Biochemist: Which surface of the target does the binder cover? The target is a TIGR01741 family protein from Thermoactinomycetaceae, possibly just one domain, and the binder is a 77-residue minibinder.

Target: MDHPKLDSIYQSIAQTVIEMIPEEWTKVYVYGELMDGVQSTYFYYYPTANEEPVQIFDIPELFEVDEEEFDQLRDQLDEHLENLRNEFKQSGHEPWSTFTMVFDHLGKFKAEYGYEDLSKTDHYDRMIIWEYKYLGLVPKSNFGRDILEEYLKETEGKAID

Starting binder: MIEEELAELVLNAVSEEGIEKAKEILEGKEEEVDPMEVIKRVLKKFNEGDVNALDELSEDELAAVIVYLKKRFRVIN

Folding the sequences together gives this model.
């Protein structure tokens, strides 16, 4: 794998996300899924002033952002993930289906790739599981909690609360 | 059919004007319809062979689905 090209793309991902965050933050969790014809990318960040993470989709509701500028940054983020996956293809590696990147305000980061077949599960279910595994979040809705509880029961022999 | 395939179907079919109309329909109503419950119902119906599952949605349900899918997915050409 070509480390300098990957590092450049990781830096682009982080820079674009940082531009979208309108306050001071300590940690960011980025998630992306790519399959033929469709892509879904989102992130959470932890504000310095708050222990509760903020999801990308809540930023325009919590802050007065320029929606056109925000949408352009979302497009750039999606393009960076596309570029990252294309680097895997061009290098002869199996293209990943899922991507996770975690970075903090001190400059530490970690990237992880998944290769699961996305056609076997629903995006919503994968999102709930990812949010729990990486951030410890439990869905607030009964619908979402039932999904997480079923997953934990089937895979770990646990029930939520 | 899976959620990503539904997203591709819907987002390829809806115009920018249609998306704006969906946002207007939902203005002030976002908590009345859970788009994920609707989406799972639609997917179940498609998988059972009901090719008209989207046509069976109420105006509010369809708007919730359009806004949700537009928010979370990008169709790659």
């Amino acid at each position: 794998m070509d480390h300098p090209k990957l590092d450049s793309i990781y830096q682009s991902i982080a820079q674009t996300v940082i531009e979208m965050i309108p306050e001071e933050w300590t940690k960011v969790y980025v998630y992306g899924e790519l399959m033929d014809g469709v892509q879904s990318t989102y992130f959470y960040y932890y504000p310095t002033a708050n222990e509760e993470p903020v999801q990308i989709f809540d930023i325009p509701e919590l802050f007065e952002v320029d929606e056109e500028e925000f949408d352009q940054l979302r497009d750039q983020l999606d393009e960076h993930l596309e570029n990252l996956r294309n680097e895997f293809k061009q290098s002869g590696h199996e293209p990943w289906s899922t991507f996770t990147m975690v970075f903090d305000h001190l400059g530490k980061f970690k990237a992880e790739y998944g290769y699961e077949d996305l056609s076997k599960t629903d995006h919503y279910d994968r999102m709930i599981i990812w949010e729990y595994k990486y951030l410890g979040l439990v869905p607030k809705s009964n619908f979402g909690r039932d999904i997480l509880e079923e997953y934990l029961k089937e895979t770990e022999g646990k029930a939520i609360d | 059919m899976i959620e990503e395939e539904l997203a591709e179907l819907v987002l390829n079919a809806v115009s920018e004007e249609g998306i704006e109309k969906a946002k207007e329909i939902l203005e002030g109503k976002e908590e009345e319809v859970d788009p994920m419950e609707v989406i799972k119902r639609v997917l179940k119906k498609f998988n059972e062979g009901d090719v008209n599952a989207l046509d069976e949605l109420s105006e509010d349900e369809l708007a919730a689905v359009i806004v949700y899918l537009k928010k979370r997915f990008r169709v790659i050409n």

Structural biologist: It covers the target's strands and turn from E33 to S40, the neighboring loop and helix from S119 to R126, and helical patches around F57, D78 and F143. Everything I say about binding is inferred from predicted structures, with nothing measured. Each design builds on the best so far, the incumbent.

Biochemist: Does V75Y leave the binder's affinity intact?

Structural biologist: No, predicted affinity drops. In the binder's C-terminal loop, V75 only grazes target G37. Tyrosine reaches target V38, but binder E8 loses its contact there, so the ring may simply displace a neighbor.

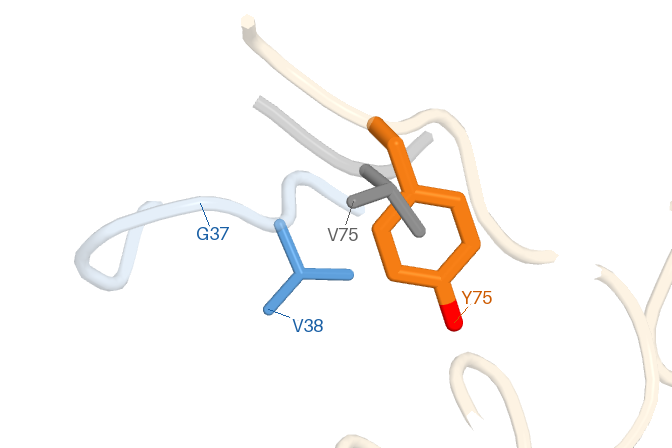
V75Y beside target G37 and V38, with the old side chain gray, the new one orange and target residues blue. Throughout, dashed lines are the polar contacts of just the one model drawn; some don't hold up in repeat predictions, and the text doesn't count them.

Biochemist: Sort K71R with V75N into a bin: stronger, weaker or no change.

Structural biologist: Much weaker, by prediction. Binder K71, in helix 4, lies against target F57 and makes a backbone hydrogen bond to target R74. Arginine trades these for target D58 and E61, while the asparagine reaches target D71 and D75. The pose shifts, and binder I2 and E3 lose packing contacts, which the new polar pairings apparently cannot repay.

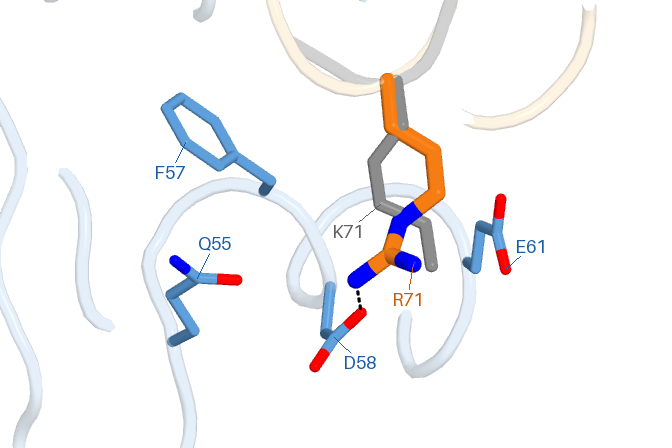
K71R near target F57, D58 and E61, with the old binder laid onto the new pose.

Biochemist: Is the G18Q variant worse at binding than the incumbent?

Structural biologist: No, the predictions are comparable. Neither residue at this helix 2 position makes lasting contact with the target. The starting design stays.

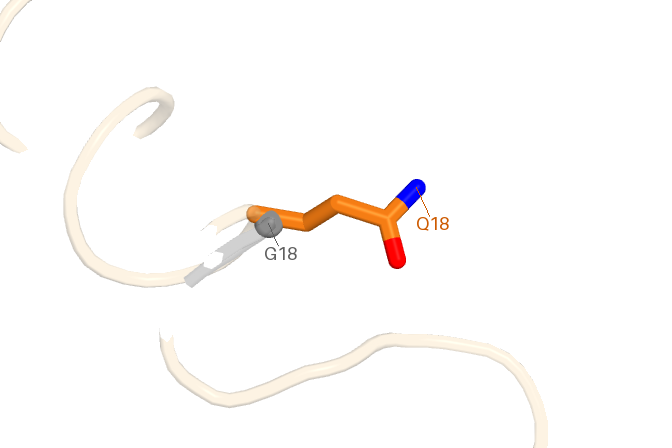
G18Q, with no target residue close enough to draw.

Biochemist: Is the binder improved by I2F, K71L and F73S?

Structural biologist: It appears not; predicted binding worsens sharply, and no reliable pose emerges. Binder I2 ordinarily touches target M35 and S119, and binder F73 nestles against target V38, S40 and H123. Shrinking that ring to serine is a plausible cause, but the substitutions can't be separated.

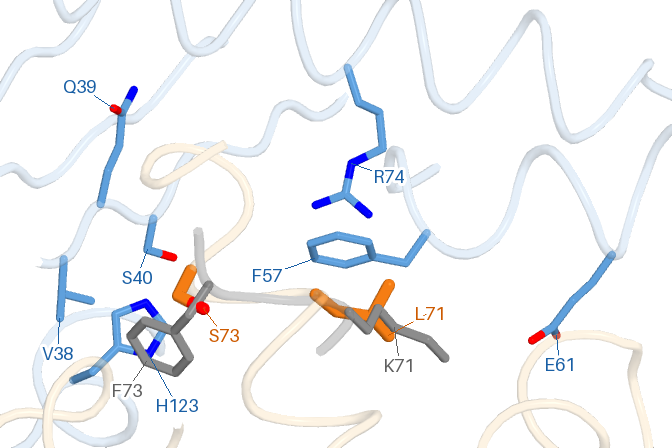
K71L and F73S on the earlier pose, near target V38, S40, F57 and H123.

Biochemist: Are E37M, F73H and R74H worth making?

Structural biologist: Probably not; binding is predicted to fall steeply, leaving the placement uncertain. In the incumbent, binder E37 touches target F143, while binder R74 pairs backbones with target Q39 and leans on target D78. Histidine at 73 keeps a ring, though perhaps too polar a one.

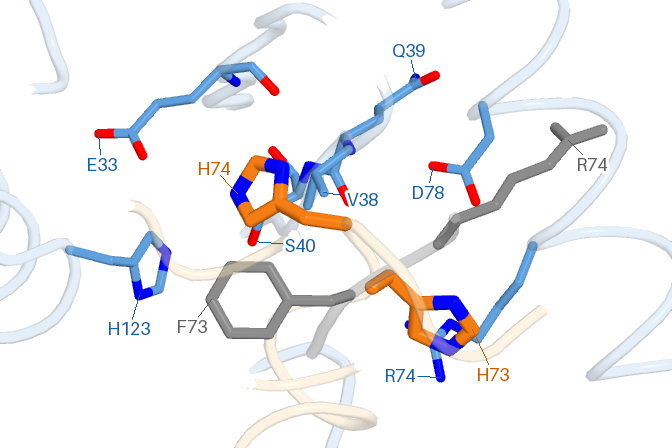
F73H and R74H on the earlier pose, near target V38, Q39, D78 and H123.

Biochemist: Does E3T make the binder stick better?

Structural biologist: Yes, it improves predicted binding. Binder E3, in helix 1, touches target H123 and hydrogen-bonds to the backbone of target Y124. Threonine keeps the former contact and bonds to target D122 instead, while binder K40 gains contact with Y124. A neutral hydroxyl may suit that acidic neighbor in this setting. E3T joins the incumbent.

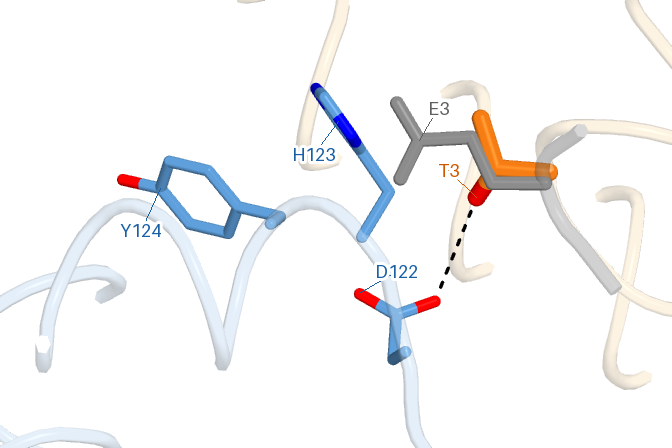
E3T beside target D122, H123 and Y124.

Biochemist: Does affinity survive E4K?

Structural biologist: No, it is predicted to drop heavily. Binder E4 sits near the like-charged target E33, but forms a salt bridge with target R126. Lysine still lies against target M35 and V38 and bonds to the backbone of target D36, yet the bridge is gone. That suggests the pairing with R126 outweighs the nearby repulsion.

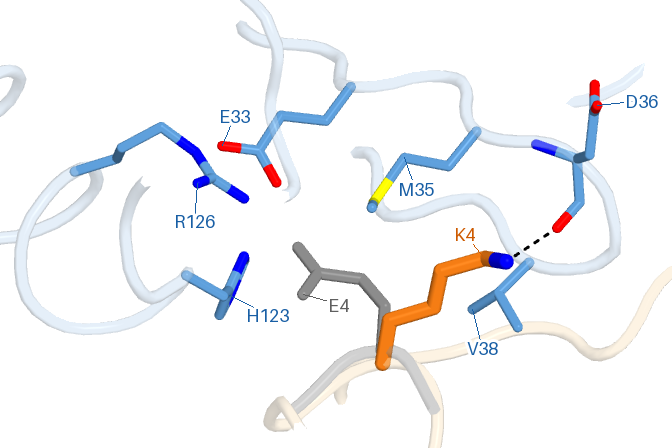
E4K among target E33, M35, D36, V38 and R126.

Biochemist: Which bin for F73H, R74N and V75H: stronger, weaker or unchanged?

Structural biologist: Far weaker in the prediction, with no dependable pose. This rewrites the loop lying along target G37 to S40, removing both the phenyl ring and an arginine that now bridges to target E82. Any of the substitutions could contribute.

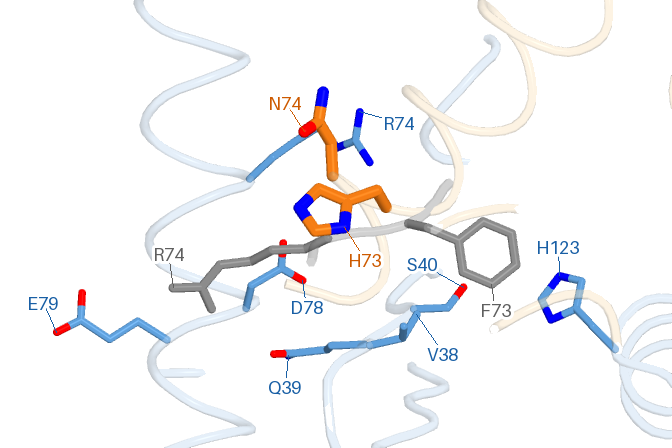
F73H and R74N on the earlier pose, near target V38, Q39, S40 and D78.

Biochemist: Is the design with K40E, R74K and I76K worse than the incumbent?

Structural biologist: Yes, it is predicted to be worse. Binder K40, in helix 3, bridges to target D122 and D125, and glutamate forfeits both. The new lysines keep their backbone bonds and pair with target D75 and E82, but position 76 stops packing against target V38 and Q39. Putting an acid beside two aspartates seems a likely cost.

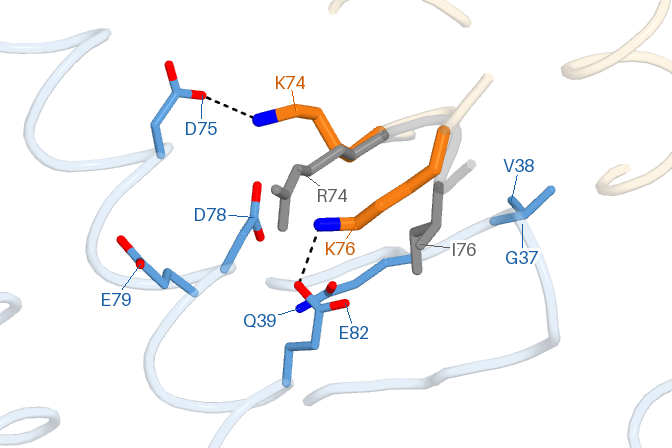
R74K and I76K near target G37, Q39, D75 and E82.

Biochemist: Do E4K and R72H together improve the binder?

Structural biologist: It appears not; modelled binding worsens, though less than with E4K alone. The lysine now pairs with target E33, still without R126. In helix 4, histidine keeps arginine's contacts with target S40 and F57, exchanging a hydrogen bond to target Q55 for contact with target M127. R72H seems to soften the loss.

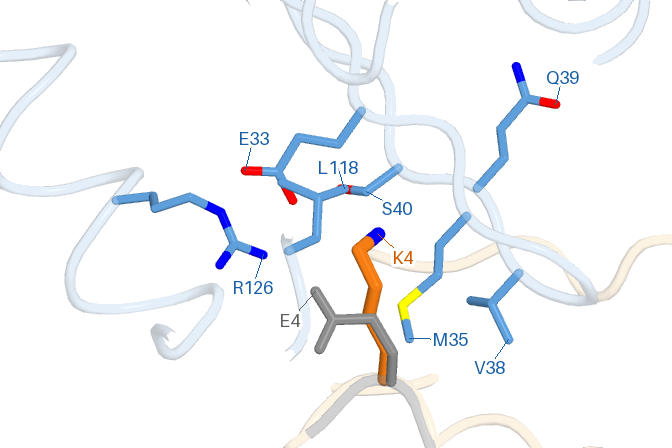
E4K near target E33, M35, V38 and R126.

Biochemist: How about R74L? Worth it?

Structural biologist: Not for binding; little change is expected. Leucine loses the bridge to target E82, and binder I76 loses some packing, but the backbone bond to target Q39 and contact with target D78 persist. The charge looks dispensable here. The incumbent keeps arginine.

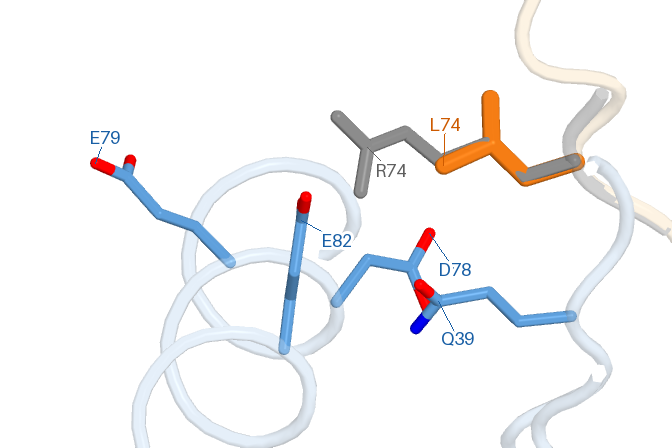
R74L near target Q39, D78 and E82.

Biochemist: Do E4H and K40W make it stick better?

Structural biologist: No, they make predicted binding worse. Histidine bonds to target E33 and adds contact with target H123, but doesn't bridge to target R126. Tryptophan retains target F143 while giving up the bridges to target D122 and D125. Rings seem poor replacements for those charge pairs.

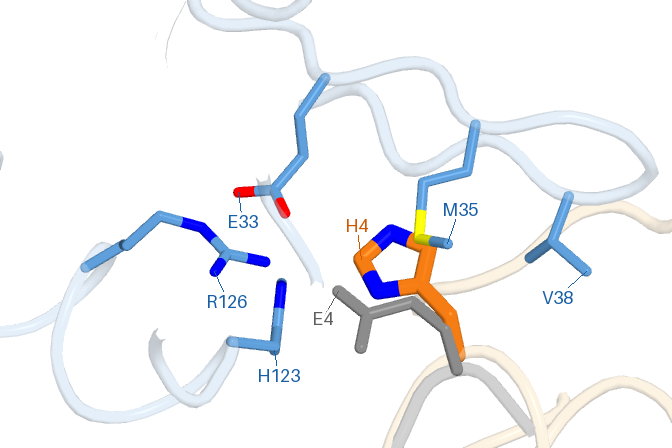
E4H among target E33, M35, H123 and R126.

Biochemist: Do E4V and K71Y leave affinity intact?

Structural biologist: No, computed affinity drops a long way. Tyrosine reproduces the lysine's contacts with target F57 and R74, and valine still touches target M35 and V38. The conspicuous loss is again the bridge to target R126, although the tyrosine may share the blame.

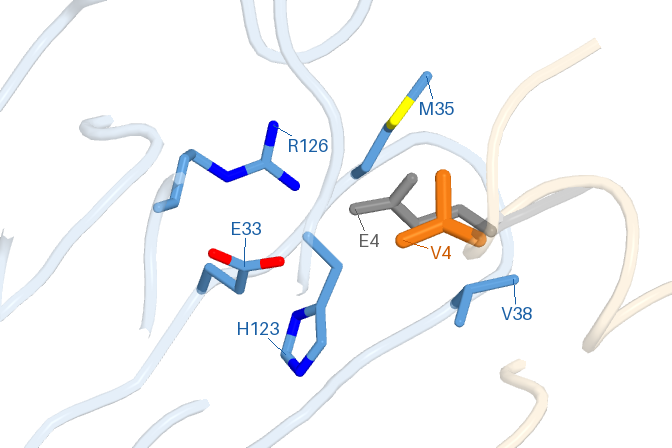
E4V near target M35, V38 and R126.

Biochemist: Sort E4D, L26M and R72H: stronger, weaker or no change?

Structural biologist: A stronger binder, as predicted here. The shorter aspartate leaves target V38 and sits near the acidic target D122, but keeps the R126 bridge and adds a hydrogen bond to the backbone of target H123. Binder T3 gains a backbone bond to D122. Binder H72 holds target S40 and F57, while M26, in helix 2, has no stable contact. A snugger start to helix 1 may explain the gain, but credit is shared. All three enter the incumbent.

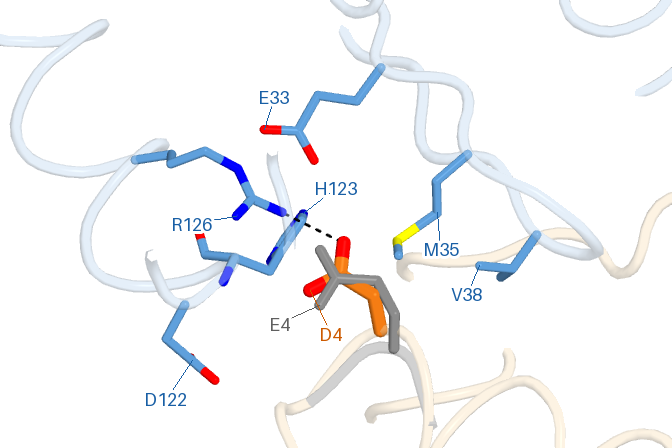
E4D among target E33, D122, H123 and R126.

Biochemist: Does D4E with K40R bind worse than that incumbent?

Structural biologist: Yes, worse in the model. Arginine keeps the lysine's bridges to target D122 and D125. Glutamate keeps target R126 and regains target V38, but its bond to target H123 is absent, as is binder T3's backbone bond to D122. That fits a preference for the shorter acid, though K40R may also matter.

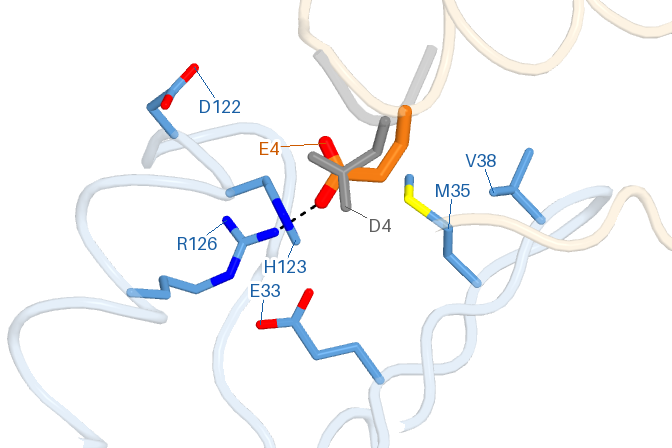
D4E near target V38, D122, H123 and R126.

Biochemist: Is the binder improved by T3R, D4Q and I76H?

Structural biologist: It appears not; predicted binding is far worse. Arginine swaps threonine's hydrogen bonds with target D122 for a salt bridge. Histidine keeps the backbone bond to target G37 and bonds to target Q39, but leaves target V38. Neutral glutamine loses target R126 and H123, consistent with position 4 needing an acid.

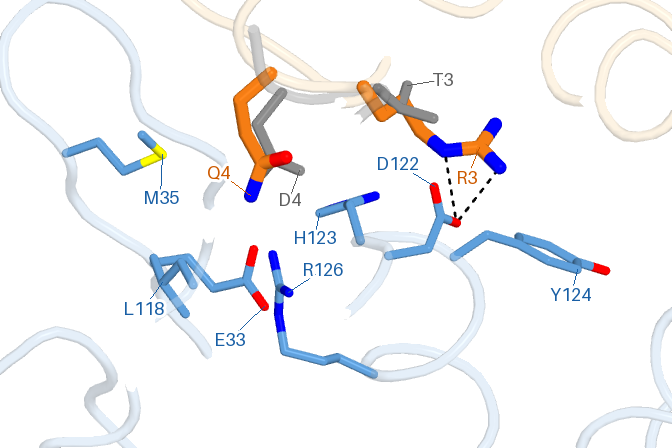
T3R and D4Q near target M35, D122, H123 and R126.

Biochemist: Are T3E, K40F and V51K worthwhile?

Structural biologist: Probably not; a large fall in binding is predicted, without a trustworthy pose. Binder V51 is in a loop with no regular target contact. The other substitutions remove the hydroxyl and the positive charge that engage target D122, which could leave that aspartate poorly partnered.

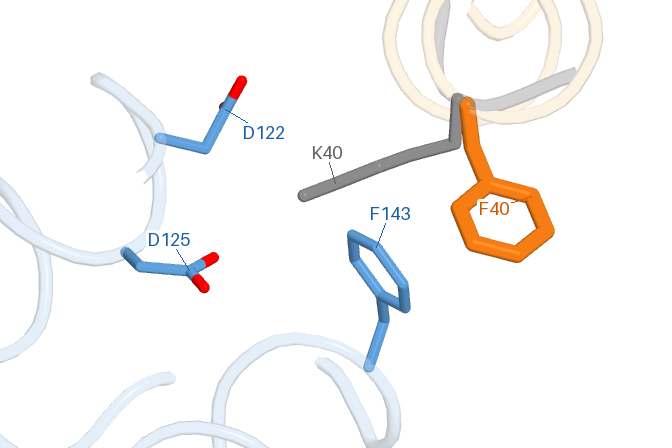
K40F on the earlier pose, near target D122, D125 and F143.

Biochemist: Would T3I, E37A and R74E make it stick better?

Structural biologist: No, predicted binding gets much worse, and the binder can't be placed with confidence. Binder E37 no longer has a steady contact to lose. Isoleucine can't supply threonine's side-chain bond to target D122, and glutamate at 74 would face target D78, E79 and E82. Repulsion there could hurt where neutral leucine did not.

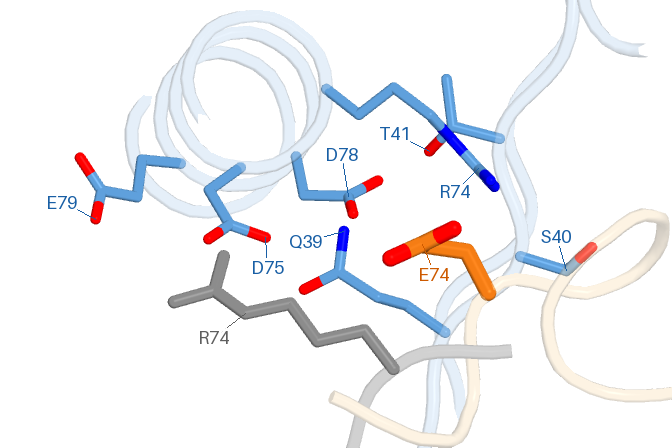
R74E on the earlier pose, near target Q39, D75, D78 and E79.

Biochemist: Do I2F and T3E leave affinity intact?

Structural biologist: Predicted affinity actually increases. In the binder's N-terminal loop, isoleucine touches only target S119, whereas phenylalanine extends along target K120 and T121 too. Glutamate, despite sharing target D122's charge, keeps the backbone bond to it and bonds to the backbones of target H123 and Y124; binder D4 gives up its H123 bond. Since threonine beat glutamate earlier, position 3 may depend on its neighbors, or the ring may supply the gain. Both substitutions are kept.

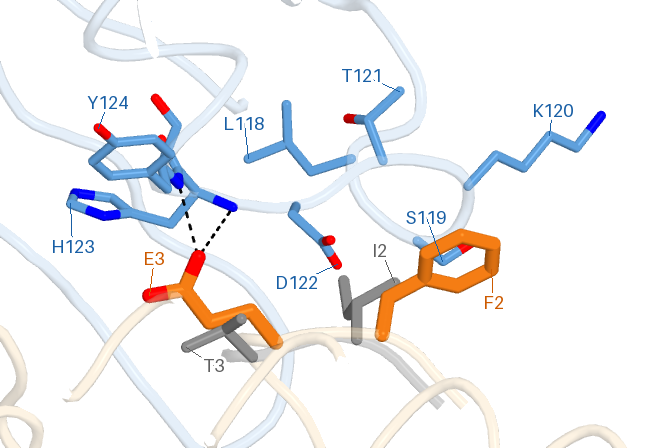
I2F and T3E along target S119 to Y124.

Biochemist: Which design is best overall?

Structural biologist: That one, with a confidently modelled interface and far better predicted binding than the start. It carries I2F, E4D, L26M and R72H, with position 3 back at glutamate.

Final binder: MFEDELAELVLNAVSEEGIEKAKEIMEGKEEEVDPMEVIKRVLKKFNEGDVNALDELSEDELAAVIVYLKKHFRVIN

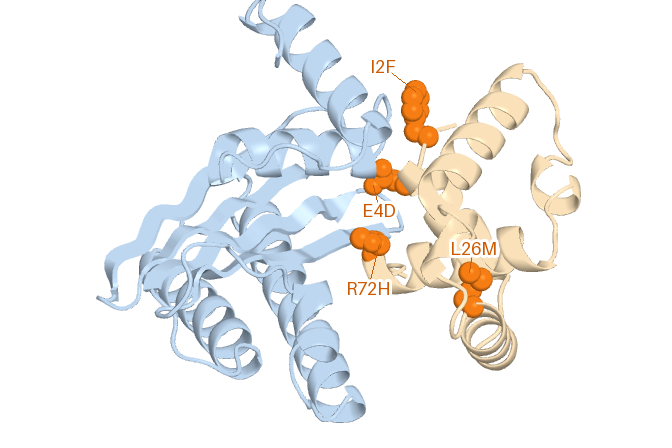
The final complex, with the target pale blue, the binder pale orange and side chains that differ from the start as orange spheres.

Biochemist: What does this target want from a binder?

Structural biologist: The predictions favor an acid at binder position 4 facing target R126, probably aspartate. Beside it they favor phenylalanine at 2 along target S119 to T121, and a hydrogen-bonding threonine or glutamate at 3, depending on context. Binder K40 supplies a positive charge for target D122 and D125, while binder M36 lies against target Y124 and F143.

At the other end, they favor keeping binder K71 and H72 against target F57, binder F73 against target V38, S40 and H123, and the backbone bonds from binder 74 and 76 to target Q39 and G37. Position 74 accepts arginine or leucine, and isoleucine suits 76.

They disfavor losing the acid at 4 and putting tyrosine at 75. On the less direct evidence of combined substitutions, they also disfavor losing the positive charge at 40, polar replacements for F73, and an acid at 74.